Side-chain replacements in a minibinder for a RICIN domain-containing protein

The surface covered by this binder was a patch of strands and adjoining loops on a RICIN domain-containing protein from Phenylobacterium sp. It combined aromatic and aliphatic side chains with charged groups and exposed backbone.

Target sequence: MPPDQRVRFISYLNPNLALGRDGAKTVIRNLNESGLVWIRRDRGPGAFSLLHETDNYGLFWSGKGDPLGLCPFNPDDREQYCTADLLGAGRWPWFALNNHDHSHVADVDHSGTTSGTNVIAWTWYSSAQPEDNQVWRMENV

Starting sequence of the 87-residue helical binder: DREEDIEELVDSIEELFEEYGIDEEDREFVRERLYSYLSSLSDDPKENYSIIGNLKLELYAEFSDKYPNFDDVMEEIADRLEDFLEQ

Folding the sequences together gives this model.
């Protein structure tokens, strides 16, 4: 089994912001704030789970239009699985963060650019023309 | 033969890693991970892009701090992986 990896997810829309949490929901936060580190845990070749470093709660896909949530980690809960979707040739290191069946994408609500803006589950249609607020890059911490 | 094509791709990527000065132990790790991911590919393009995406994320997270030139390696790996999916 591959080791867990400590990572951050940087927003393409505003690279000074990264995926974080506000209690039981995900938001974007400034890079100088705490709560930006996730533990990426392998869930097989096509999927991974994200555990928040502070309490090992798992990121879960709550439903279209709702902020992604945090709840006690359950390795068998497919709603806690993430996938990454390629955006086409030449777009590395940028990708879309998707749920287990690629039906949803992590979306910065209304393309907000301030700390505390919700990151929500939104419909994922295609990698061909992703919206800027649905694009992320991963970096080691 | 898919299995032969995978072996050729893995060998190609391992040669690339060697060219960029990646340690032998790390190259053995990468070989194992490549086989794991590539053996899971199917006829479903959507699933295959996710599998390759996750492989790229894993390799980047594992090696980007250890090897300063790893961004360049990843660009070349990404091109080869994407070409493999399109054949």
């Amino acid at each position: 089994m591959p080791p867990d990896q400590r990572v951050r997810f940087i927003s393409y829309l505003n690279p000074n912001l990264a995926l974080g949490r506000d209690g039981a929901k995900t938001v974007i936060r400034n890079l100088n704030e705490s709560g930006l580190v996730w533990i990426r845990r392998d869930r097989g070749p096509g999927a991974f789970s994200l555990l928040h470093e502070t309490d090992n709660y798992g990121l879960f896909w709550s439903g279209k239009g709702d902020p992604l949530g945090l709840c006690p980690f359950n390795p068998d809960d497919r709603e806690q699985y993430c996938t990454a979707d390629l955006l086409g040739a030449g777009r590395w290191p940028w990708f879309a963060l998707n749920n287990h069946d690629h039906s949803h994408v992590a979306d910065v609500d209304h393309s907000g650019t301030t700390s505390g803006t919700n990151v929500i589950a939104w419909t994922w249609y295609s990698s061909a023309q992703p919206e800027d607020n649905q694009v992320w890059r991963m970096e080691n911490v | 033969d898919r299995e032969e094509d995978i072996e050729e791709l893995v060998d190609s990527i391992e040669e690339l890693f060697e060219e960029y000065g990646i340690d032998e132990e790390d190259r053995e790790f990468v070989r194992e991970r490549l086989y794991s991911y590539l053996s899971s590919l199917s006829d479903d393009p959507k699933e295959n892009y996710s599998i390759i995406g996750n492989l790229k994320l894993e390799l980047y997270a594992e090696f980007s701090d250890k090897y300063p030139n790893f961004d360049d390696v990843m660009e070349e790996i990404a091109d080869r992986l994407e070409d493999f999916l399109e054949q």

The binder's third helix made most of the contacts, with its Leu57 set among the target's Phe48, Ala84, Trp92, Phe95 and Met138. Nothing here was measured: all structures were predicted, and each effect came from comparing computed interfaces. Every mutant was built on the best design so far, called the baseline, and judged against it.

1. Gly53 to Lys and Glu82 to Ala together came out behind in the prediction. Originally, Gly53 had grazed the target's Ala84 and Leu86, and Glu82 its Leu86, Gly88 and Ala89. The mutant could not be placed reliably on the target, so it had no new contacts to interpret. Lysine may have been too large for the glycine's space, but the two replacements could not be separated. The baseline stayed.

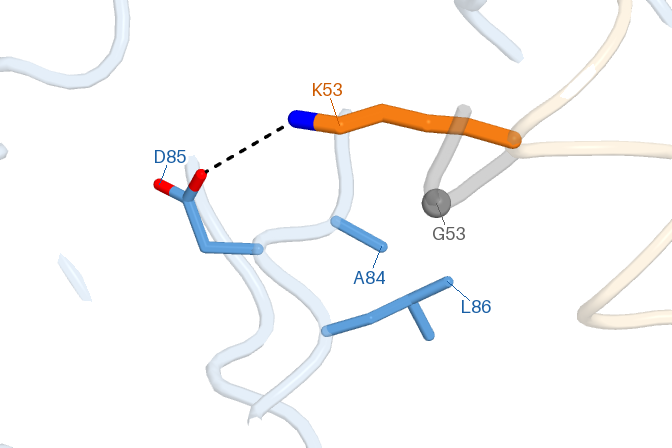
Binder Gly53 to Lys near target Ala84, Asp85 and Leu86, with the old side chain gray, the new one orange and target residues blue. Only one of the repeated predictions is pictured each time, with dashes for its possible hydrogen bonds; only those that persist from model to model count as bonds in the text.

2. Glu58 to Thr increased predicted affinity. The glutamate had touched the target's Pro2 but sat close to its Asp42, another negative charge. Threonine kept the backbone hydrogen bond to target Gln5 and added a hydrogen bond to Arg40. Binder Asn54 also shifted, gaining a bond to Arg40 while losing those to the target backbone at Gly46 and Ala84. Trading charge repulsion for a neutral hydroxyl probably helped, and Thr58 entered the baseline.

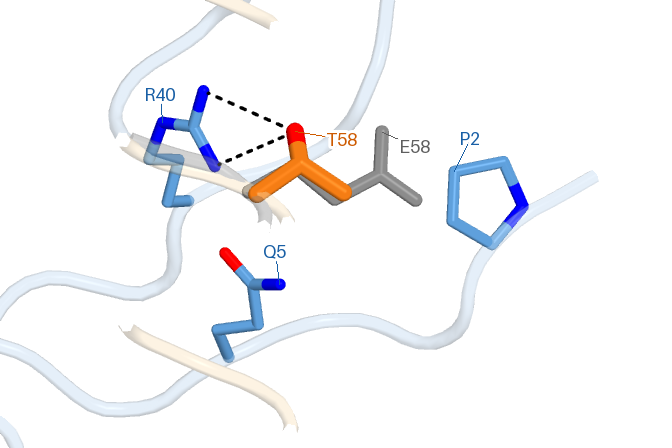
Binder Glu58 to Thr, with target Pro2, Gln5 and Arg40.

3. Tyr60 to Asn left predicted affinity about the same. Both side chains rested against the target's Trp92, suggesting that this contact did not need an aromatic ring. The baseline kept tyrosine.

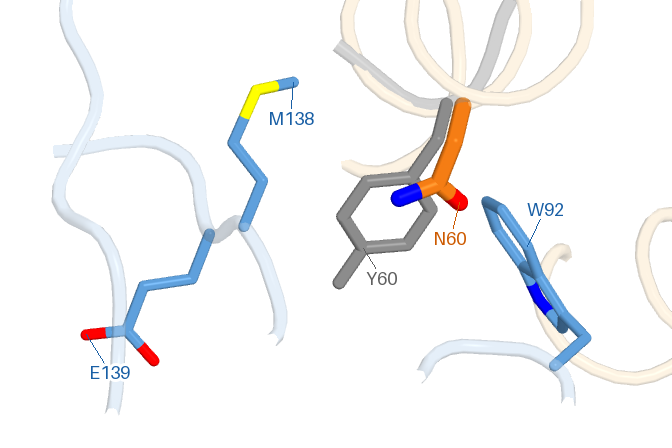
Binder Tyr60 to Asn, with target Trp92, Met138 and Glu139.

4. Glu75 to Gly with Glu82 to Gln was computed to be favorable. Position 75 only skimmed the target's Trp92 either way, while Gln82 extended the glutamate's contact with target Ala89 to Gly88. Elsewhere, binder Tyr60 reached target Met138, and binder Asp79 hydrogen-bonded to the backbone of target Gly90. Removing two negative charges may have let the fourth helix settle against this loop, though neither replacement could be credited alone. Both were carried forward.

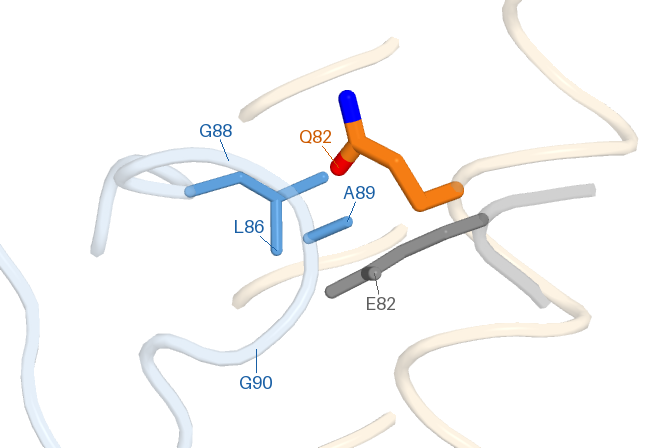
Binder Glu82 to Gln, with target Leu86, Gly88, Ala89 and Gly90.

5. Phe29 to Trp plus Tyr49 to Arg was expected to enhance affinity. Tyr49 had leaned on the target's Leu86, whereas arginine lay along Asp85, formed a salt bridge with it and hydrogen-bonded to Ser126. Neither residue at position 29 had a steady target contact here, and binder Arg33 left target Pro2. The new charge pair was the likelier explanation, although it was not tested alone. The baseline took both replacements.

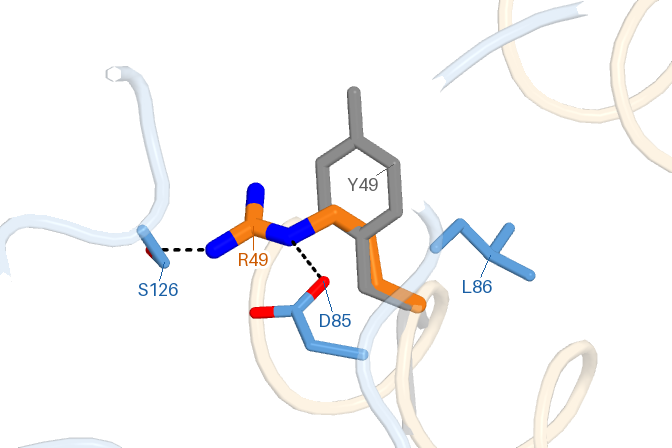
Binder Tyr49 to Arg, with target Asp85, Leu86 and Ser126.

6. With Ala61 to Gly and Ala78 to Ser, predicted affinity increased. Glycine gave up the alanine's contact with target Gln5 but kept the backbone hydrogen bond to Asn140. Ser78 touched target Trp92 as alanine had, and binder Arg49 gained contact with target Leu86. These small shifts did not clearly explain the gain. Both replacements joined the baseline.

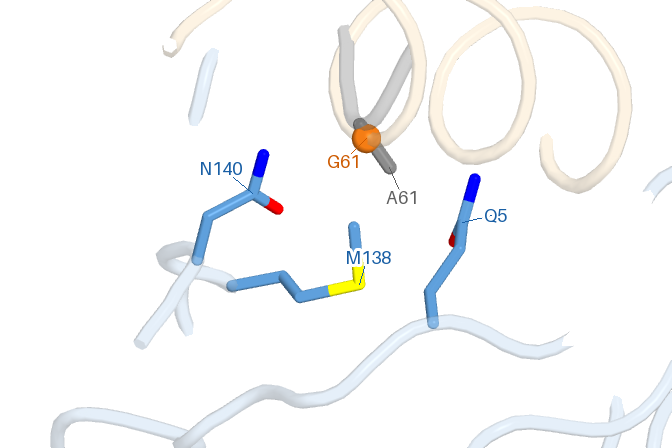
Binder Ala61 to Gly, with target Gln5, Met138 and Asn140.

7. Lys46 to Glu combined with Tyr60 to Asn was computed to be unfavorable. Glu46 still touched the target's His102 but brought a negative charge near Asp85, against which binder Arg49 no longer packed. Asn60 kept target Trp92 and lost Met138. Since Tyr60 to Asn had been neutral on an earlier baseline, repulsion from Glu46 was the more plausible cause. The pair was dropped.

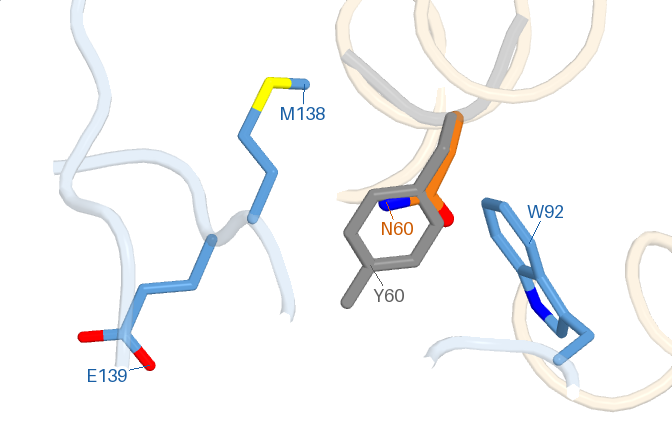
Binder Tyr60 to Asn, with target Trp92, Met138 and Glu139.

8. Asp65 to Thr and Gln82 to Lys came out far behind in the prediction. Threonine stayed against the target's Asn140 without the aspartate's hydrogen bond. Lys82 settled on target Ala89, which glutamine had only brushed in this baseline. Binder Arg49 and Ile52 both lost target Leu86, and binder Ser78 lost target Trp92. The spread of these losses suggested a broadly loosened fit, attributable to either replacement or both. Neither was kept.

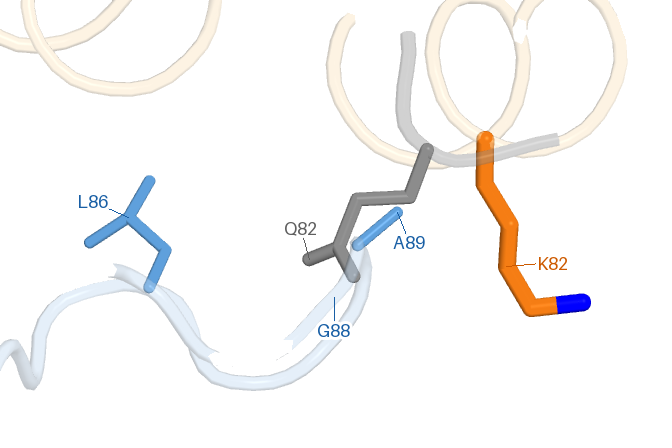
Binder Gln82 to Lys, with target Leu86, Gly88 and Ala89.

9. Arg49 to Ile with Asp65 to Phe decreased predicted affinity. Isoleucine still touched the target's Asp85 but could not form the salt bridge, and it lost Leu86. Phenylalanine covered target Asn140 and Val141 but gave up the hydrogen bond. Nonpolar contact apparently did not compensate for the missing polar interactions, and the baseline stood.

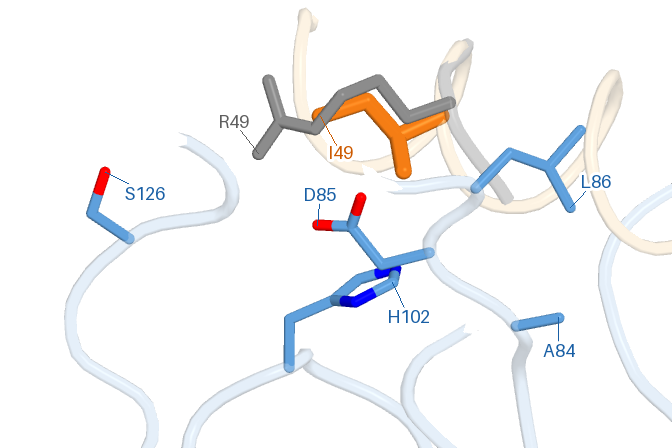
Binder Arg49 to Ile, with target Ala84, Asp85, Leu86, His102 and Ser126.

10. Gly53 to Asp together with Asn54 to Tyr was expected to reduce affinity sharply. Asp53 hydrogen-bonded to the backbone of target Leu86 but put its charge near Asp85, and binder Arg49 lost its salt bridge and packing there. Tyr54 kept the asparagine's hydrogen bonds to target Arg40 and Asp42 and reached Phe48, but lost those to the backbone of Gly44, Pro45 and Ala47. Binder Arg33 gained a salt bridge to target Asp42 while approaching the like-charged Arg40. Added bulk and repulsion probably outweighed the new contacts, and both replacements were discarded.

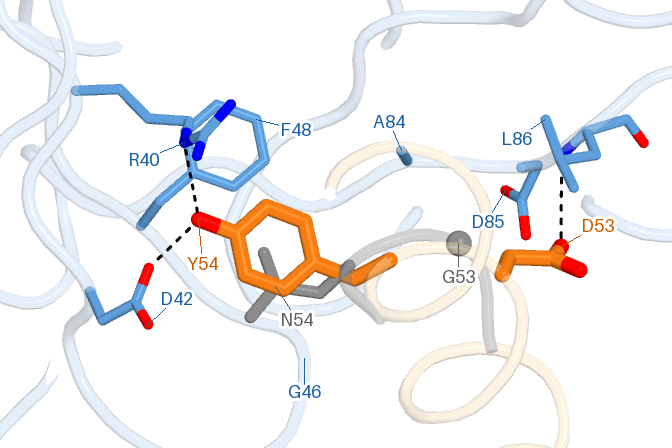
Binder Asn54 to Tyr and Gly53 to Asp, with target Arg40, Asp42, Gly46, Phe48, Ala84, Asp85 and Leu86.

11. Predicted affinity decreased with Asp65 to Glu and Met74 to Val. Glutamate preserved the charge and the contact with target Asn140 but not the hydrogen bond, which seemed to depend on aspartate's shorter reach. Val74 touched target Trp92 as methionine had, while binder Ser78 lost that contact. Either change could have contributed, and the baseline was unchanged.

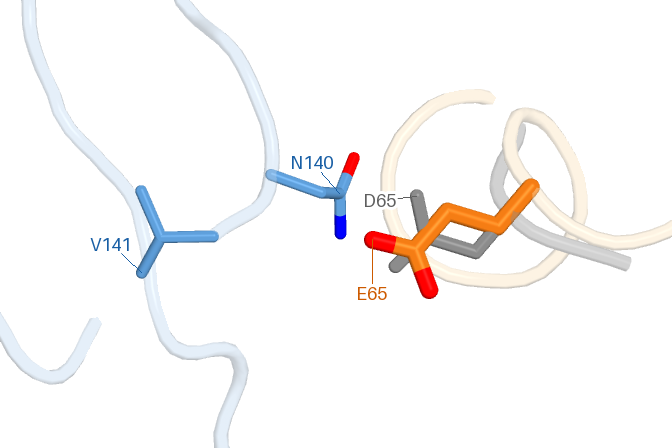
Binder Asp65 to Glu, with target Asn140 and Val141.

12. Lys46 to Tyr and Arg49 to Lys were jointly computed to be unfavorable. Tyr46 kept the contact with target His102 and added packing and a hydrogen bond at Ser126. Lys49, however, hardly reached target Asp85 or Leu86 and made no salt bridge, and binder Tyr60 lost target Met138. The tyrosine's gains apparently did not offset these losses, so neither replacement was retained.

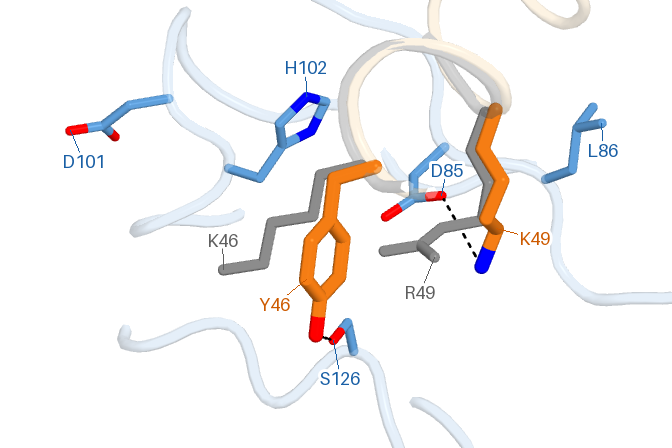
Binder Arg49 to Lys and Lys46 to Tyr, with target Asp85, Leu86, Asp101, His102 and Ser126.

13. Glu62 to Tyr came out level in the prediction. The glutamate had lain just within reach of the target's Pro3 and Gln5, and tyrosine made fuller contact with Pro3. Extra packing at this edge seemed to add little, and Glu62 stayed.

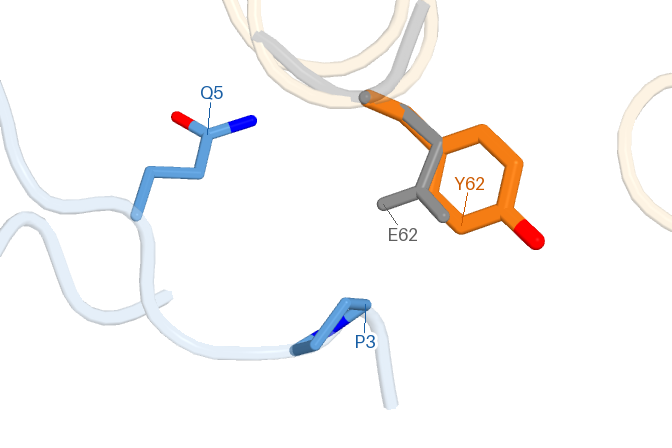
Binder Glu62 to Tyr, with target Pro3 and Gln5.

14. Ser40 to Pro plus Met74 to Leu was expected to reduce affinity. Each kept its predecessor's contact, with target Pro45 and Trp92 respectively. Binder Asp71 gained a hydrogen bond to Trp92, but binder Ser78 lost that residue and binder Arg49 lost target Leu86. Proline may have strained the second helix, or branched leucine may have fitted less well than flexible methionine. The baseline remained.

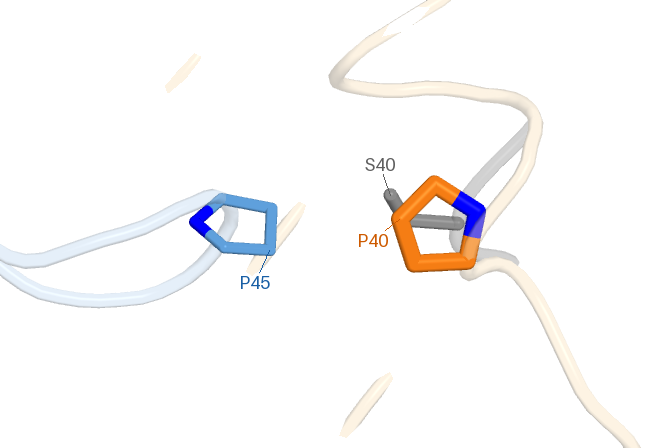
Binder Ser40 to Pro, with target Pro45.

15. Arg49 to Lys paired with Glu62 to Asn came out behind in the prediction. Lysine touched the target's Asp85 without a salt bridge, and both it and binder Ile52 lost target Leu86. Asn62 remained as marginal to target Pro3 and Gln5 as glutamate had been, which pointed toward position 49 as the cause. Both were set aside.

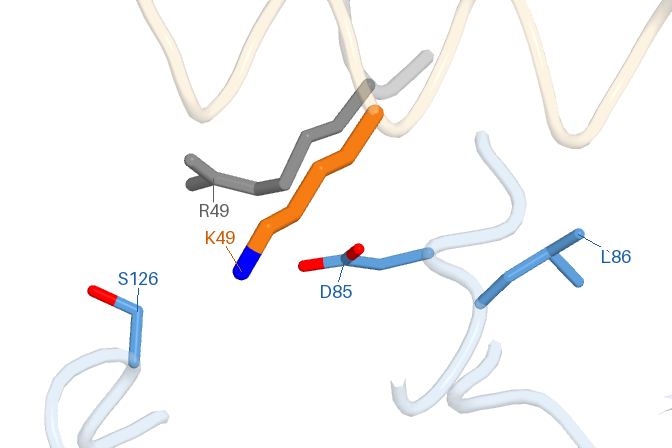
Binder Arg49 to Lys, with target Asp85, Leu86 and Ser126.

16. Tyr60 to Asn, alone on the current baseline, made no appreciable difference to predicted affinity. Asparagine kept target Trp92 and lost Met138, and binder Arg49 lost its packing against target Asp85. The same losses had appeared in mutant 7, strengthening the inference that Glu46 caused that decline. Tyr60 was retained.

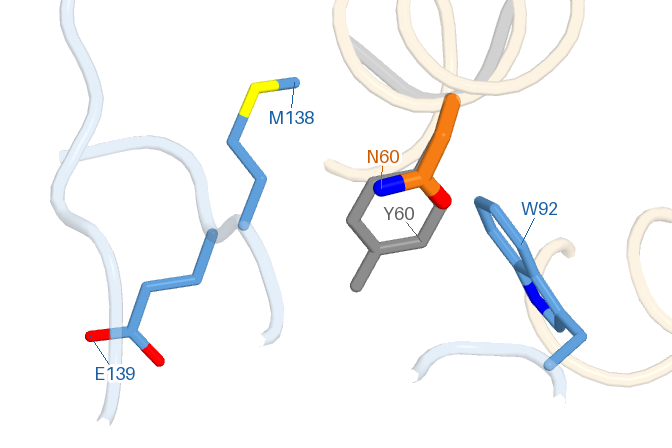
Binder Tyr60 to Asn, with target Trp92, Met138 and Glu139.

17. Ile51 to Leu decreased predicted affinity. Both isomers touched the target's Pro45, but with leucine, binder Ser40 lost Pro45, binder Ser50 lost target Gly46, and binder Asn54 lost its hydrogen bond to the backbone of target Gly44. Binder Glu62 gained contact with target Pro3. Isoleucine's branching probably helped seat its neighbors on the Pro45 loop, and it stayed in the baseline.

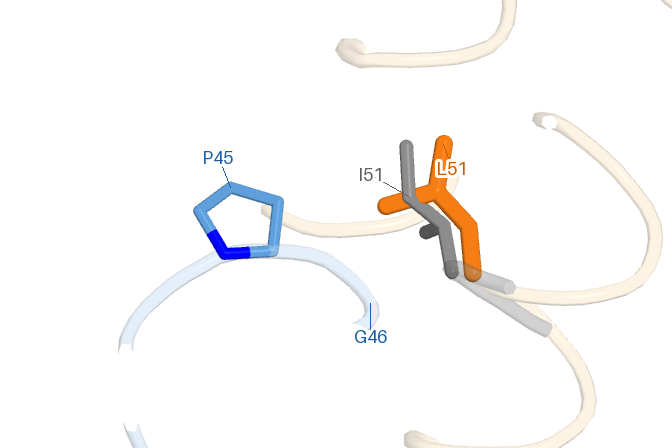
Binder Ile51 to Leu, with target Pro45 and Gly46.

18. Arg49 to Lys with Ser78 to Ala was computed to be unfavorable. This time lysine kept the salt bridge to target Asp85 and touched His102, yet it and binder Ile52 lost target Leu86. Ala78 made only slight contact with target Trp92, where serine had rested against it. A salt bridge alone was apparently insufficient when the surrounding packing loosened. Neither replacement was adopted.

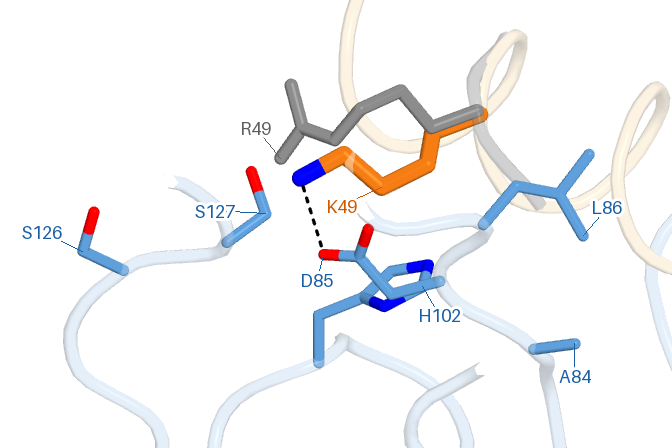
Binder Arg49 to Lys, with target Ala84, Asp85, Leu86, His102, Ser126 and Ser127.

The best design overall was mutant 6, which carried Phe29 to Trp, Tyr49 to Arg, Glu58 to Thr, Ala61 to Gly, Glu75 to Gly, Ala78 to Ser and Glu82 to Gln. It came out far ahead of the start in the prediction, with a confidently modelled interface in which Trp29 did touch the target's Pro2.

Final sequence: DREEDIEELVDSIEELFEEYGIDEEDREWVRERLYSYLSSLSDDPKENRSIIGNLKLTLYGEFSDKYPNFDDVMGEISDRLQDFLEQ

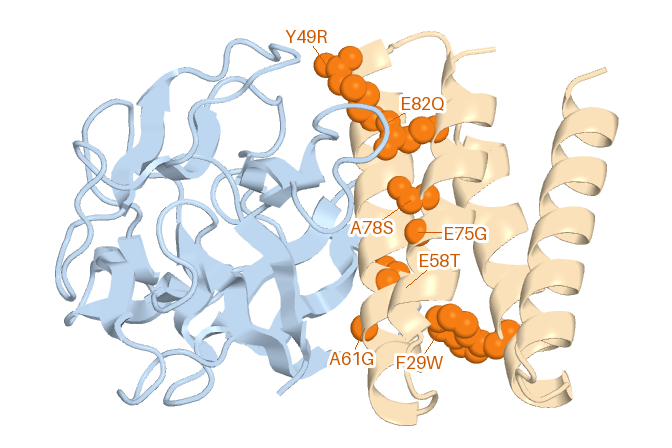
The whole final complex, with the target pale blue, the binder pale orange and side chains that differ from the start as orange spheres.

Overall, the predictions favored a hydrophobic center with well-fitted polar groups around it. Binder Leu57, never varied, occupied the patch formed by target Phe48, Ala84, Trp92, Phe95 and Met138. Binder Lys56, Tyr60, Met74 and Ser78 also met Trp92, while Ile51 suited the target's Pro45 loop better than leucine did.

Among the binder's polar positions, the predictions favored a small neutral hydroxyl at 58, beside target Arg40 and Asp42. On the evidence of paired replacements, they also favored arginine at 49 to reach both target Asp85 and Leu86, asparagine at 54 to bond with the target's loop backbone, and aspartate at 65 to bond with target Asn140. Glycine at 61 and 75 and glutamine at 82 belonged to favorable pairs, while positions 60 and 62 tolerated the single replacements tried.

The features to avoid, by these predictions, were acidic side chains close to target Asp42 or Asp85 and, more tentatively, larger residues in place of binder Gly53. Even conservative swaps called for caution when they loosened contact with the target's Pro45, Leu86 or Trp92.